# Antibody variants against ribosome hibernation promotion factor

Ribosome hibernation promotion factor is a bacterial protein that helps keep idle ribosomes inactive. The site considered here is largely helical and rich in charged side chains. The binder is an antibody Fv.

Target sequence: MQIEISTRHGELSAAQQKYLSDKAEKLTKFGRLMAIEIAVAHEKNAWDVEILVSAEHKHDFVAREVGPTPEAATDQCLHKIENQLRRYKEKSQNHKGDVPQGGYPSRSGDQAQPGEPS

Starting design: VH: QVQLQESGAGLVKPSETLSLTCGVAGGSISDYHYSWIRQPPGKGLEWIGEIYPGGSTDYNPSLKSRVTISVDTSKSQFSLKLSSVTAADTAVYYCARIELGDGLGHISVYWGQGTLVTVSS VL: DIQMTQSPSILSASVGDRVTITCRASQSIDNDLAWYQQKPGKAPTLVIYDASNLYSGVPSRFSGTESGTEFTLTISSLQPDDFATYYCQQGYDDTLTFGQGTKLEIK

Predicted starting complex, target first:
């Protein structure tokens, strides 16, 4: 899984880039993610952050927020992404193995087998 | 098939640092997050913390000041260090890979066999 | 900080009994709750995930339910293999918190 941060306008400090990547990678608790792309723009006195999460089987989750700092906007984006992942989980449980409404699930053929209990 | 195995010294002196390593076989360590969990003899399970593929960590707030979890991808290992130990840190220590409720259909749980670490003079 | 309060601490029962074990979260955790079984000298094994879903290979006599912040593990007809210690675990926030455990003993 790769986390990529790009800036269209403005610059992020090394500490800010680390904050963004550290926060974003915790989304991996929601399963197998292929990529997390964070696009940042600083316009006047506001930060525009867009996060695209690419999951296995071509499922995509996206959020965009504006905030007073790149950290604040990113935190808001990640909360939205988490909510999308939780709602998708609820829909998957109601339609086990089915394609989710309005999206493409990349579920088939790539499922980790549970290991034997020790 | 993923297998986890704890290793390290089984006896640690008070005030010293407890150090354990978990070897990961049968899977890529870089694609998953891993936890340390402990159990004092006759007591319950206590989550210590976890490490993510990029090296970021989350720790139990009650232990955070004494805990470091790290990963060595070249050796397929992740490690626990717990500083300033006392007798209260005597426990069976488990490493684990716990993936629950991802909504994308992947539920998997792997635990090591556990290793007892005794803190004693 | 999410706390999980598990009850009872010890439960004595006979083969064939219906038993229930309860876990209460200090705040809403949606359905992000797992139940584990642990036998002496062994690592825990997963029984229930997402509050109510049976893990692969677990007998159908095990079930889980949720009501608000209260979660219940039920064994409908207790078997000899079921005498063990049971833990709930929340995964809602960035920490993983276990209940203190319920030891299920033969009466």
């Amino acid at each position: 899984m790769q986390i990529e941060i790009s800036t269209r306008h403005g610059e992020l400090s090394a500490a800010q880039q680390k904050y963004l990547s550290d926060k974003a990678e915790k989304l991996t608790k929601f399963g197998r993610l292929m990529a997390i792309e964070i696009a940042v723009a600083h316009e006047k006195n506001a930060w525009d952050v867009e996060i695209l999460v690419s999951a296995e089987h071509k499922h995509d989750f996206v959020a965009r927020e504006v905030g007073p700092t790149p950290e604040a906007a990113t935190d808001q984006c990640l909360h939205k992404i988490e909510n999308q992942l939780r709602r998708y989980k609820e829909k998957s449980q109601n339609h086990k193995g089915d394609v989710p409404q309005g999206g493409y699930p990349s579920r088939s053929g790539d499922q980790a087998q549970p290991g034997e209990p020790s | 098939q993923v297998q986890l195995q704890e290793s390290g010294a089984g006896l640690v002196k008070p005030s010293e640092t407890l150090s354990l390593t978990c070897g990961v076989a049968g899977g890529s360590i870089s694609d998953y997050h891993y936890s340390w969990i402990r159990q004092p003899p006759g007591k319950g399970l206590e989550w210590i913390g976890e490490i993510y593929p990029g090296g970021s960590t989350d720790y139990n707030p009650s232990l955070k000041s004494r805990v470091t979890i790290s990963v060595d991808t070249s050796k397929s290992q992740f490690s626990l260090k717990l500083s300033s130990v006392t007798a209260a840190d005597t426990a069976v220590y488990y490493c684990a890979r716990i993936e629950l409720g991802d909504g994308l259909g992947h539920i998997s749980v792997y635990w090591g066999q556990g290793t007892l670490v005794t803190v004693s003079s | 900080d999410i706390q999980m309060t598990q009850s009872p601490s010890i439960l004595s029962a006979s083969v064939g009994d219906r038993v229930t074990i309860t876990c209460r979260a200090s705040q809403s955790i949606d359905n992000d709750l797992a139940w584990y079984q642990q036998k002496p000298g062994k690592a825990p094994t997963l029984v229930i995930y997402d509050a109510s879903n049976l893990y692969s290979g677990v007998p159908s006599r095990f079930s889980g339910t949720e009501s608000g912040t209260e979660f219940t593990l039920t064994i409908s007809s207790l078997q000899p293999d079921d005498f063990a210690t049971y833990y709930c675990q929340q995964g809602y926030d960035d920490t993983l918190t276990f209940g203190q455990g319920t030891k299920l003993e033969i009466k």

Binder residues carry H: (heavy chain) or L: (light chain), target residues have no prefix, and numbering is sequential along each chain. Every structure and binding effect below is computed rather than measured.

At the start, CDR-H2 lies against D22, E25 and K26, CDR-H3 reaches F30, Y88 and S92, and light-chain aspartates pair with K29, R86 and K89. Each round mutates the baseline, the best design so far.

## Round 1

H:Y52S, L:D32W and L:Y92Q are made together. H:Y52 rests against E25 and K26, L:D32 forms salt bridges with R86 and K89, and L:Y92 meets R86 through packing and a backbone hydrogen bond.

Predicted binding deteriorates, and the baseline stays. The variant has no reliable pose, though losing two aromatic rings and a paired charge is a plausible cause.

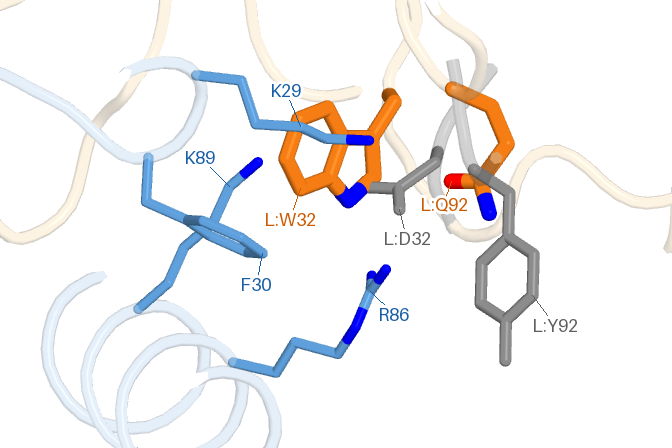
L:D32W and L:Y92Q near K29, F30, R86 and K89, with old side chains gray, new ones orange and target residues blue. Here and below, any dashes link polar atoms that lie close in one sampled model; the text follows the consensus of the predictions, so the two can differ.

## Round 2

H:Y52K replaces the ring lying on E25 and K26, while L:G91L changes a glycine with no lasting target contact.

For this variant, the expected strength of binding shrinks, so it is dropped. Its placement is uncertain. Both replacements of H:Y52 accompany losses, which hints that the ring matters, but neither is tested alone.

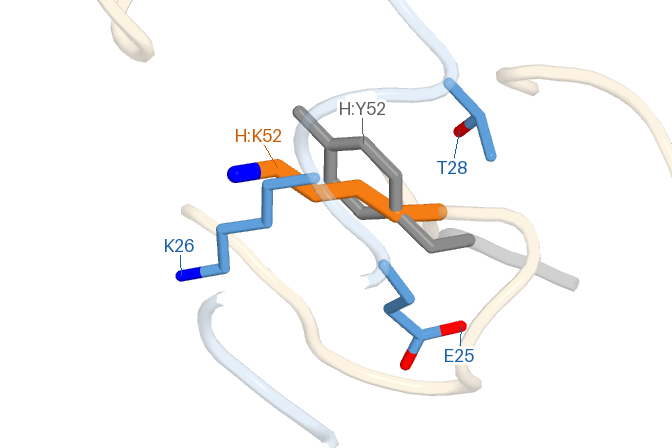
H:Y52K overlaid on the earlier pose, beside E25, K26 and T28.

## Round 3

The mutations are H:S56R, H:Y110I and L:D32P. H:S56 touches D22 and hydrogen-bonds to E25, H:Y110 has no steady partner, and L:D32 pairs with R86 and K89.

The modelled interface is likely worse than the baseline's, and nothing is kept. No dependable pose emerges. Arginine may be too large for the serine's place, and proline cannot supply the aspartate's charge.

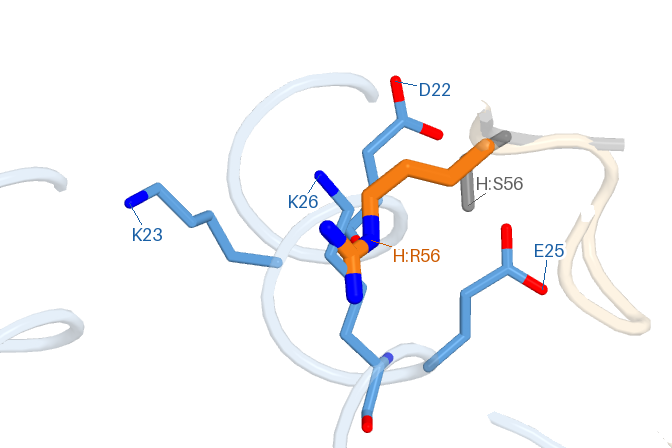
H:S56R overlaid on the earlier pose, near D22, K23, E25 and K26.

## Round 4

H:H33Q comes with H:G54L. The histidine leans on K29, and the glycine makes a backbone hydrogen bond to E25.

After these mutations, the binder is predicted to hold the target more tightly, and both enter the baseline. H:Q33 still meets K29. H:L54 keeps the backbone bond and packs against M1, I3 and E25, plausibly covering nonpolar surface that glycine leaves open. Hydrogen bonds also appear from H:G55 to E25, H:S56 to D22 and L:D93 to K29. This round alone cannot divide the credit.

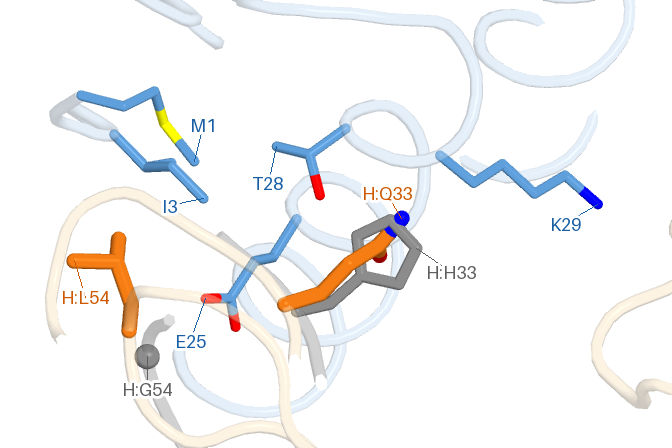
H:G54L and H:H33Q with M1, I3, E25, T28 and K29.

## Round 5

H:L54G returns to glycine at the position contacting M1, I3 and E25.

Computed binding deteriorates sharply, so leucine stays. The variant cannot be placed with confidence. This single change shows that the baseline depends on H:L54, probably for its hydrophobic packing.

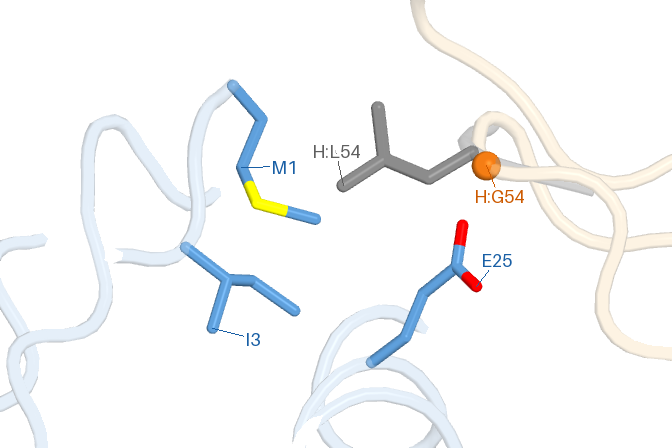
H:L54G overlaid on the earlier pose, beside M1, I3 and E25.

## Round 6

This round combines H:P53N, H:G55R and L:D94Q. H:P53 grazes E25 and T28, H:G55 has a backbone hydrogen bond to E25, and L:D94 forms a salt bridge with K29.

The predicted strength of binding shrinks greatly, and the baseline stands. There is no trustworthy pose to inspect. Proline and glycine may set the shape of the CDR-H2 turn around H:L54, while glutamine gives up a charge pair.

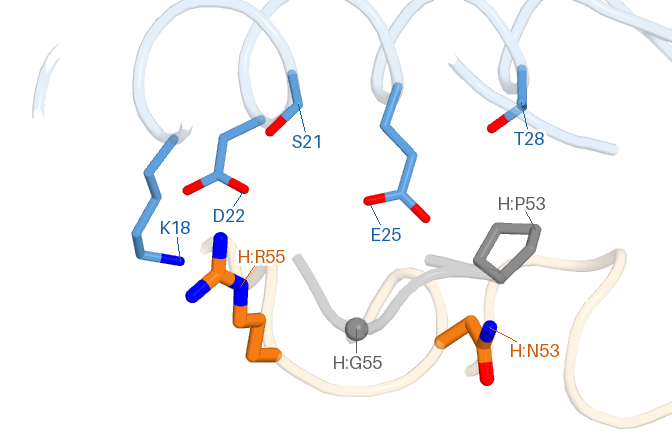
H:P53N and H:G55R overlaid on the earlier pose, near K18, S21, D22, E25 and T28.

## Round 7

H:L54K and H:G55P alter neighbours that both make backbone hydrogen bonds to E25, with the leucine also covering M1 and I3.

The computed interface is likely far worse than the baseline's, and both are discarded. The pose is unresolved. Lysine would bring charge to a nonpolar patch, and proline lacks a backbone NH and may distort the turn.

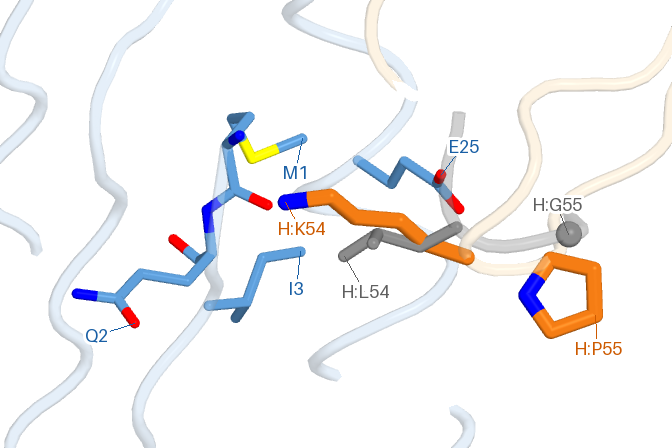
H:L54K and H:G55P overlaid on the earlier pose, near M1, Q2, I3 and E25.

## Round 8

H:G103I changes a CDR-H3 glycine that only brushes Y88, K89 and S92 in the baseline.

The binder is now expected to grip far more tightly, and this variant becomes the baseline. H:I103 nestles among F30, F61, L85, Y88 and K89 and makes a backbone-to-backbone hydrogen bond with F30. Filling this largely hydrophobic pocket probably explains the gain. The pose shifts, adding contacts from H:L100 to K89 and L:D94 to K26, while those from H:S56 to D22 and H:L104 to Y88 fade.

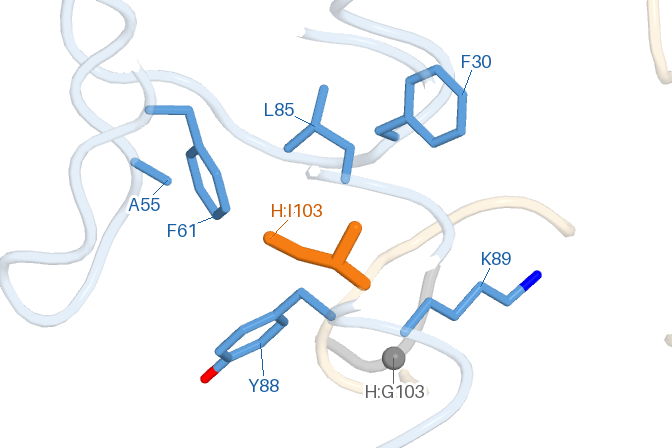
H:G103I among F30, A55, F61, L85, Y88 and K89, with the earlier binder overlaid on the variant's pose.

## Round 9

L:L54H mutates a CDR-L2 leucine that has no consistent contact with the target.

Predicted binding remains comparable, and the baseline is unchanged. The histidine finds no partner either, which likely explains the tolerance, although the pose moves and L:D94 leaves K26.

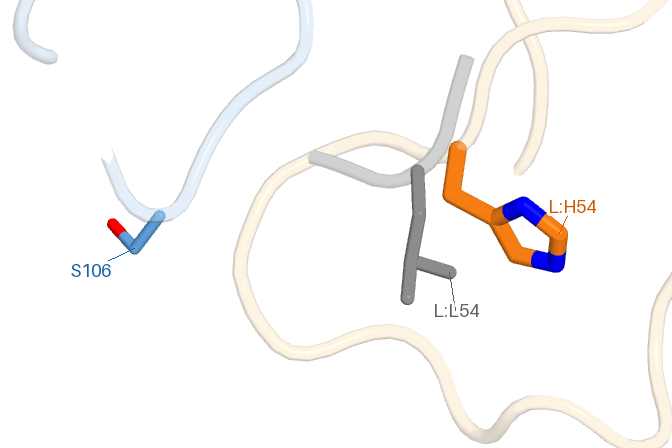
L:L54H shown with target residue S106.

## Round 10

H:L104F replaces a CDR-H3 leucine in marginal contact with E56, H57, Y88 and R107.

For this variant, the modelled strength of binding persists at about the same level, so the baseline keeps leucine. In a shifted pose, the ring lies against A55, E56, H57, H59 and Y88. The contacts do not explain why this broader packing brings no clear gain.

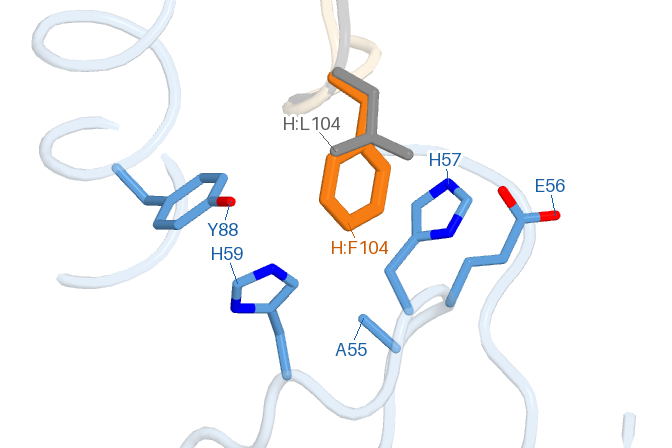
H:L104F beside A55, E56, H57, H59 and Y88.

## Round 11

H:Y110F, L:N31Q and L:Y92E are combined. H:Y110 rests on A112, and L:N31 skims Q93. L:Y92 packs against R86 and has backbone hydrogen bonds to K29 and R86.

The predicted interface is likely worse than the baseline's, and the set is dropped. The pose shifts, H:L104 settles on H57, and neither H:F110 nor L:Q31 holds a contact. L:E92 keeps the K29 bond and forms a salt bridge with R86. That bridge may not repay the lost packing and backbone bond, though the other mutations could also be responsible.

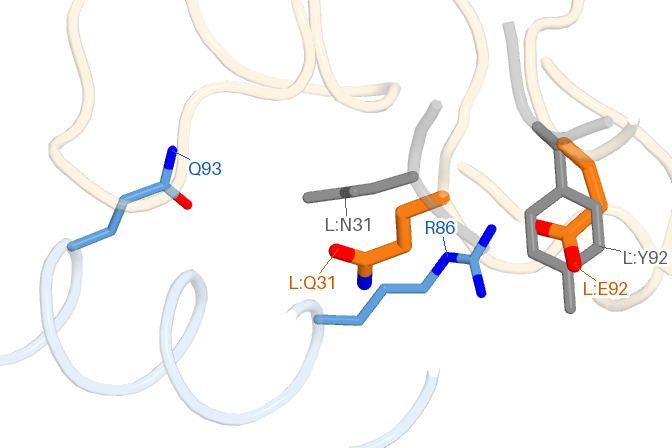
L:Y92E and L:N31Q with R86 and Q93.

## Round 12

H:Q33K changes the residue lying on K29, and H:L54E the one against M1, I3 and E25.

The binder is predicted to hold on far more loosely, so neither is retained. No reliable pose is found. Repulsion is a reasonable guess, since lysine would sit near K29 and glutamate near E25, and the leucine's packing would also go.

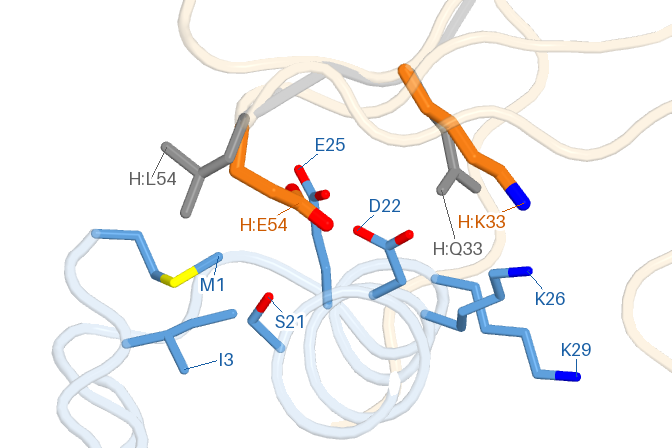
H:L54E and H:Q33K overlaid on the earlier pose, near M1, I3, D22, E25, K26 and K29.

## Round 13

H:I107F alters a CDR-H3 residue that lightly touches S108, G109 and D110 in the target's C-terminal tail.

Computed binding deteriorates, and isoleucine stays. The phenylalanine only grazes R107, while H:I103 loses its packing with K89 and L:D94 with K26. The larger ring may act indirectly, through the accompanying shift in pose.

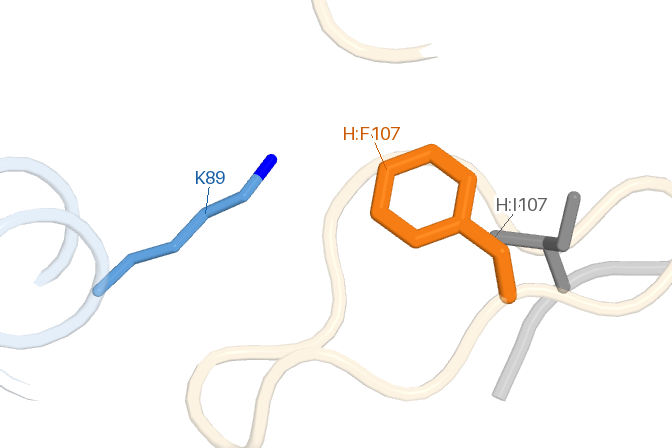
H:I107F shown with target residue K89.

## Round 14

H:V109F is paired with L:S56Y. The valine brushes D110 and A112, and the serine has no stable target contact.

The expected strength of binding shrinks greatly, leaving the baseline in place. Neither ring engages the target. The binder shifts, losing contacts from H:L100 to K89, H:I103 to F61 and L:D94 to K26. Added bulk at either position may disturb how CDR-H3 sits.

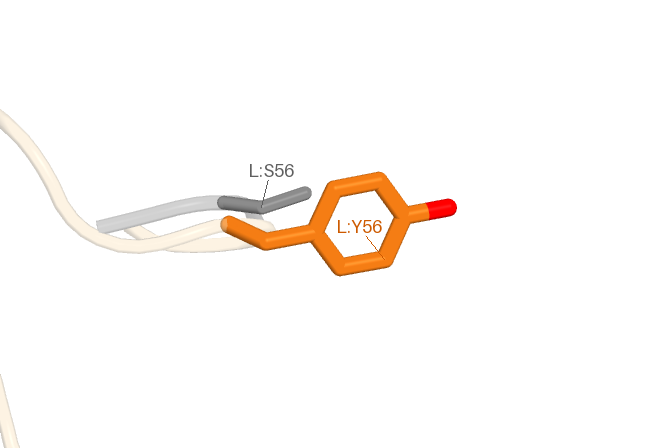
L:S56Y, with the earlier binder overlaid on the variant's pose and no target residue near enough to draw.

## Round 15

The mutations are H:I103G, H:H106P and L:Y55H. H:I103 fills the pocket by F30, H:H106 has no regular partner, and L:Y55 touches Q111 and hydrogen-bonds to the D110 backbone.

Predicted binding deteriorates severely, and none is kept. H:G103 merely skims F30, G31, Y88 and K89, while H:P106 and L:H55 make no steady contact. The pose changes, taking H:Q33 off K29 and bringing H:D102 near the like-charged E56. Given round 8, the emptied pocket is probably a major cause.

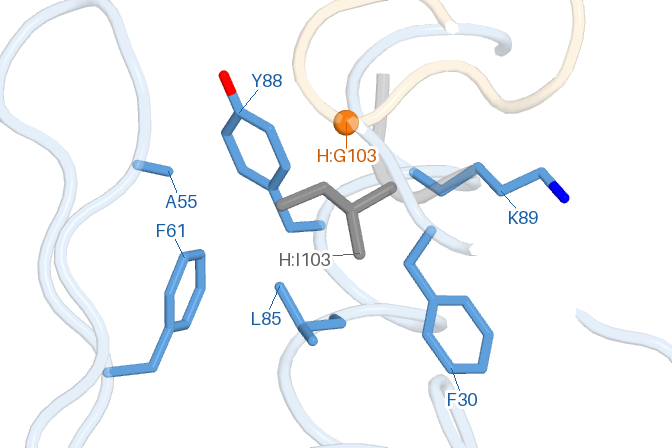
H:I103G among F30, A55, F61, L85, Y88 and K89.

## Round 16

H:Q33H, H:L104F and L:G91F come together. H:Q33 lies on K29, H:L104 grazes E56, H57, Y88 and R107, and L:G91 scarcely reaches K29 and R86.

The binder is predicted to hold the target more tightly, and all three join the baseline. H:H33 packs against and hydrogen-bonds to T28, H:F104 covers A55, E56, H57, H59 and Y88, and L:F91 only brushes K29 and K89. In the shifted pose, L:D30 gains a salt bridge with R86 and L:D32 with K89. H:D102 approaches E56, and contacts from H:L100 to K89 and L:D94 to K26 are lost.

H:L104F alone makes little difference in round 10, so the gain probably involves one or both of the other mutations.

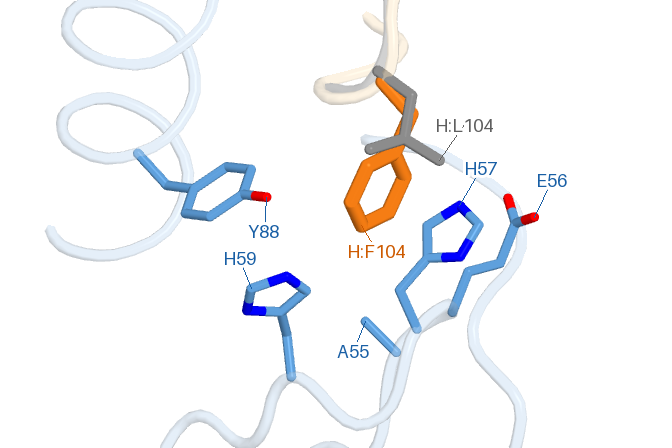
H:L104F with A55, E56, H57, H59 and Y88.

## Round 17

H:L54I, H:I103E and L:Y92D change the residues that sit against M1 and I3, the F30 pocket, and R86, respectively.

The modelled interface is likely far worse than the baseline's, so the baseline stands. No convincing pose results. Burying glutamate in a hydrophobic pocket would be costly, but the three effects cannot be separated.

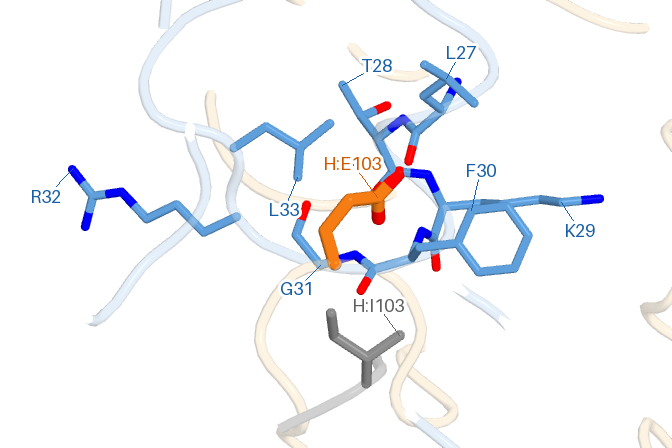
H:I103E overlaid on the earlier pose, beside target residues L27 through L33.

## What the target wants from a binder

The best design is the round 16 variant, predicted to bind far better than the start and modelled with a confident interface. It carries H:G54L, H:G103I, H:L104F and L:G91F, with the original H:H33 restored.

Final design: VH: QVQLQESGAGLVKPSETLSLTCGVAGGSISDYHYSWIRQPPGKGLEWIGEIYPLGSTDYNPSLKSRVTISVDTSKSQFSLKLSSVTAADTAVYYCARIELGDIFGHISVYWGQGTLVTVSS VL: DIQMTQSPSILSASVGDRVTITCRASQSIDNDLAWYQQKPGKAPTLVIYDASNLYSGVPSRFSGTESGTEFTLTISSLQPDDFATYYCQQFYDDTLTFGQGTKLEIK

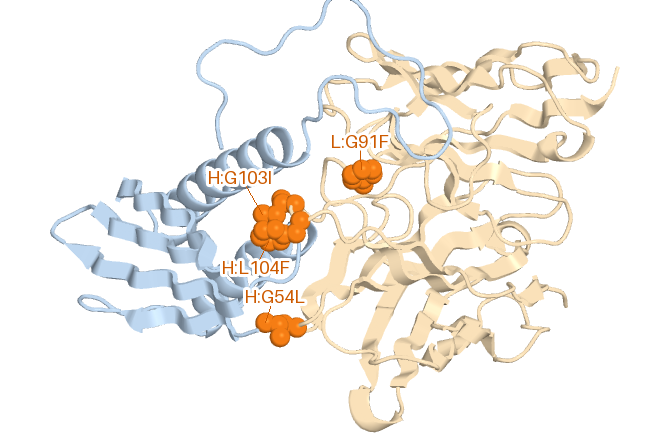
The final complex, with the target pale blue, the binder pale orange and side chains that differ from the start as orange spheres.

The predictions most clearly favor two aliphatic anchors, each supported by a single mutation: H:L54 against M1 and I3, and H:I103 among F30, F61, L85, Y88 and K89.

Around them, the favored design keeps a compact turn at H:P53, H:G55 and H:S56, with the last two hydrogen-bonding to E25. Tyrosines H:Y52 and L:Y92 lie along long charged side chains, and H:H33 bonds to T28. Aspartates meet the basic residues: H:D31 with R32, H:D58 with K26, and L:D30, L:D32 and L:D50 with the R86 and K89 pair. These preferences are less certain, resting on combined mutations or modelled contacts alone. Phenylalanines H:F104 and L:F91 are accommodated, but neither shows a benefit by itself.

The predictions disfavor glycine at either anchor. Variants that put charge on an anchor, rebuild the CDR-H2 turn, or replace those tyrosines or L:D32 also fare worse, as do those adding aromatic bulk at H:I107 or at H:V109 together with L:S56. An extra contact or salt bridge does not by itself ensure better predicted binding.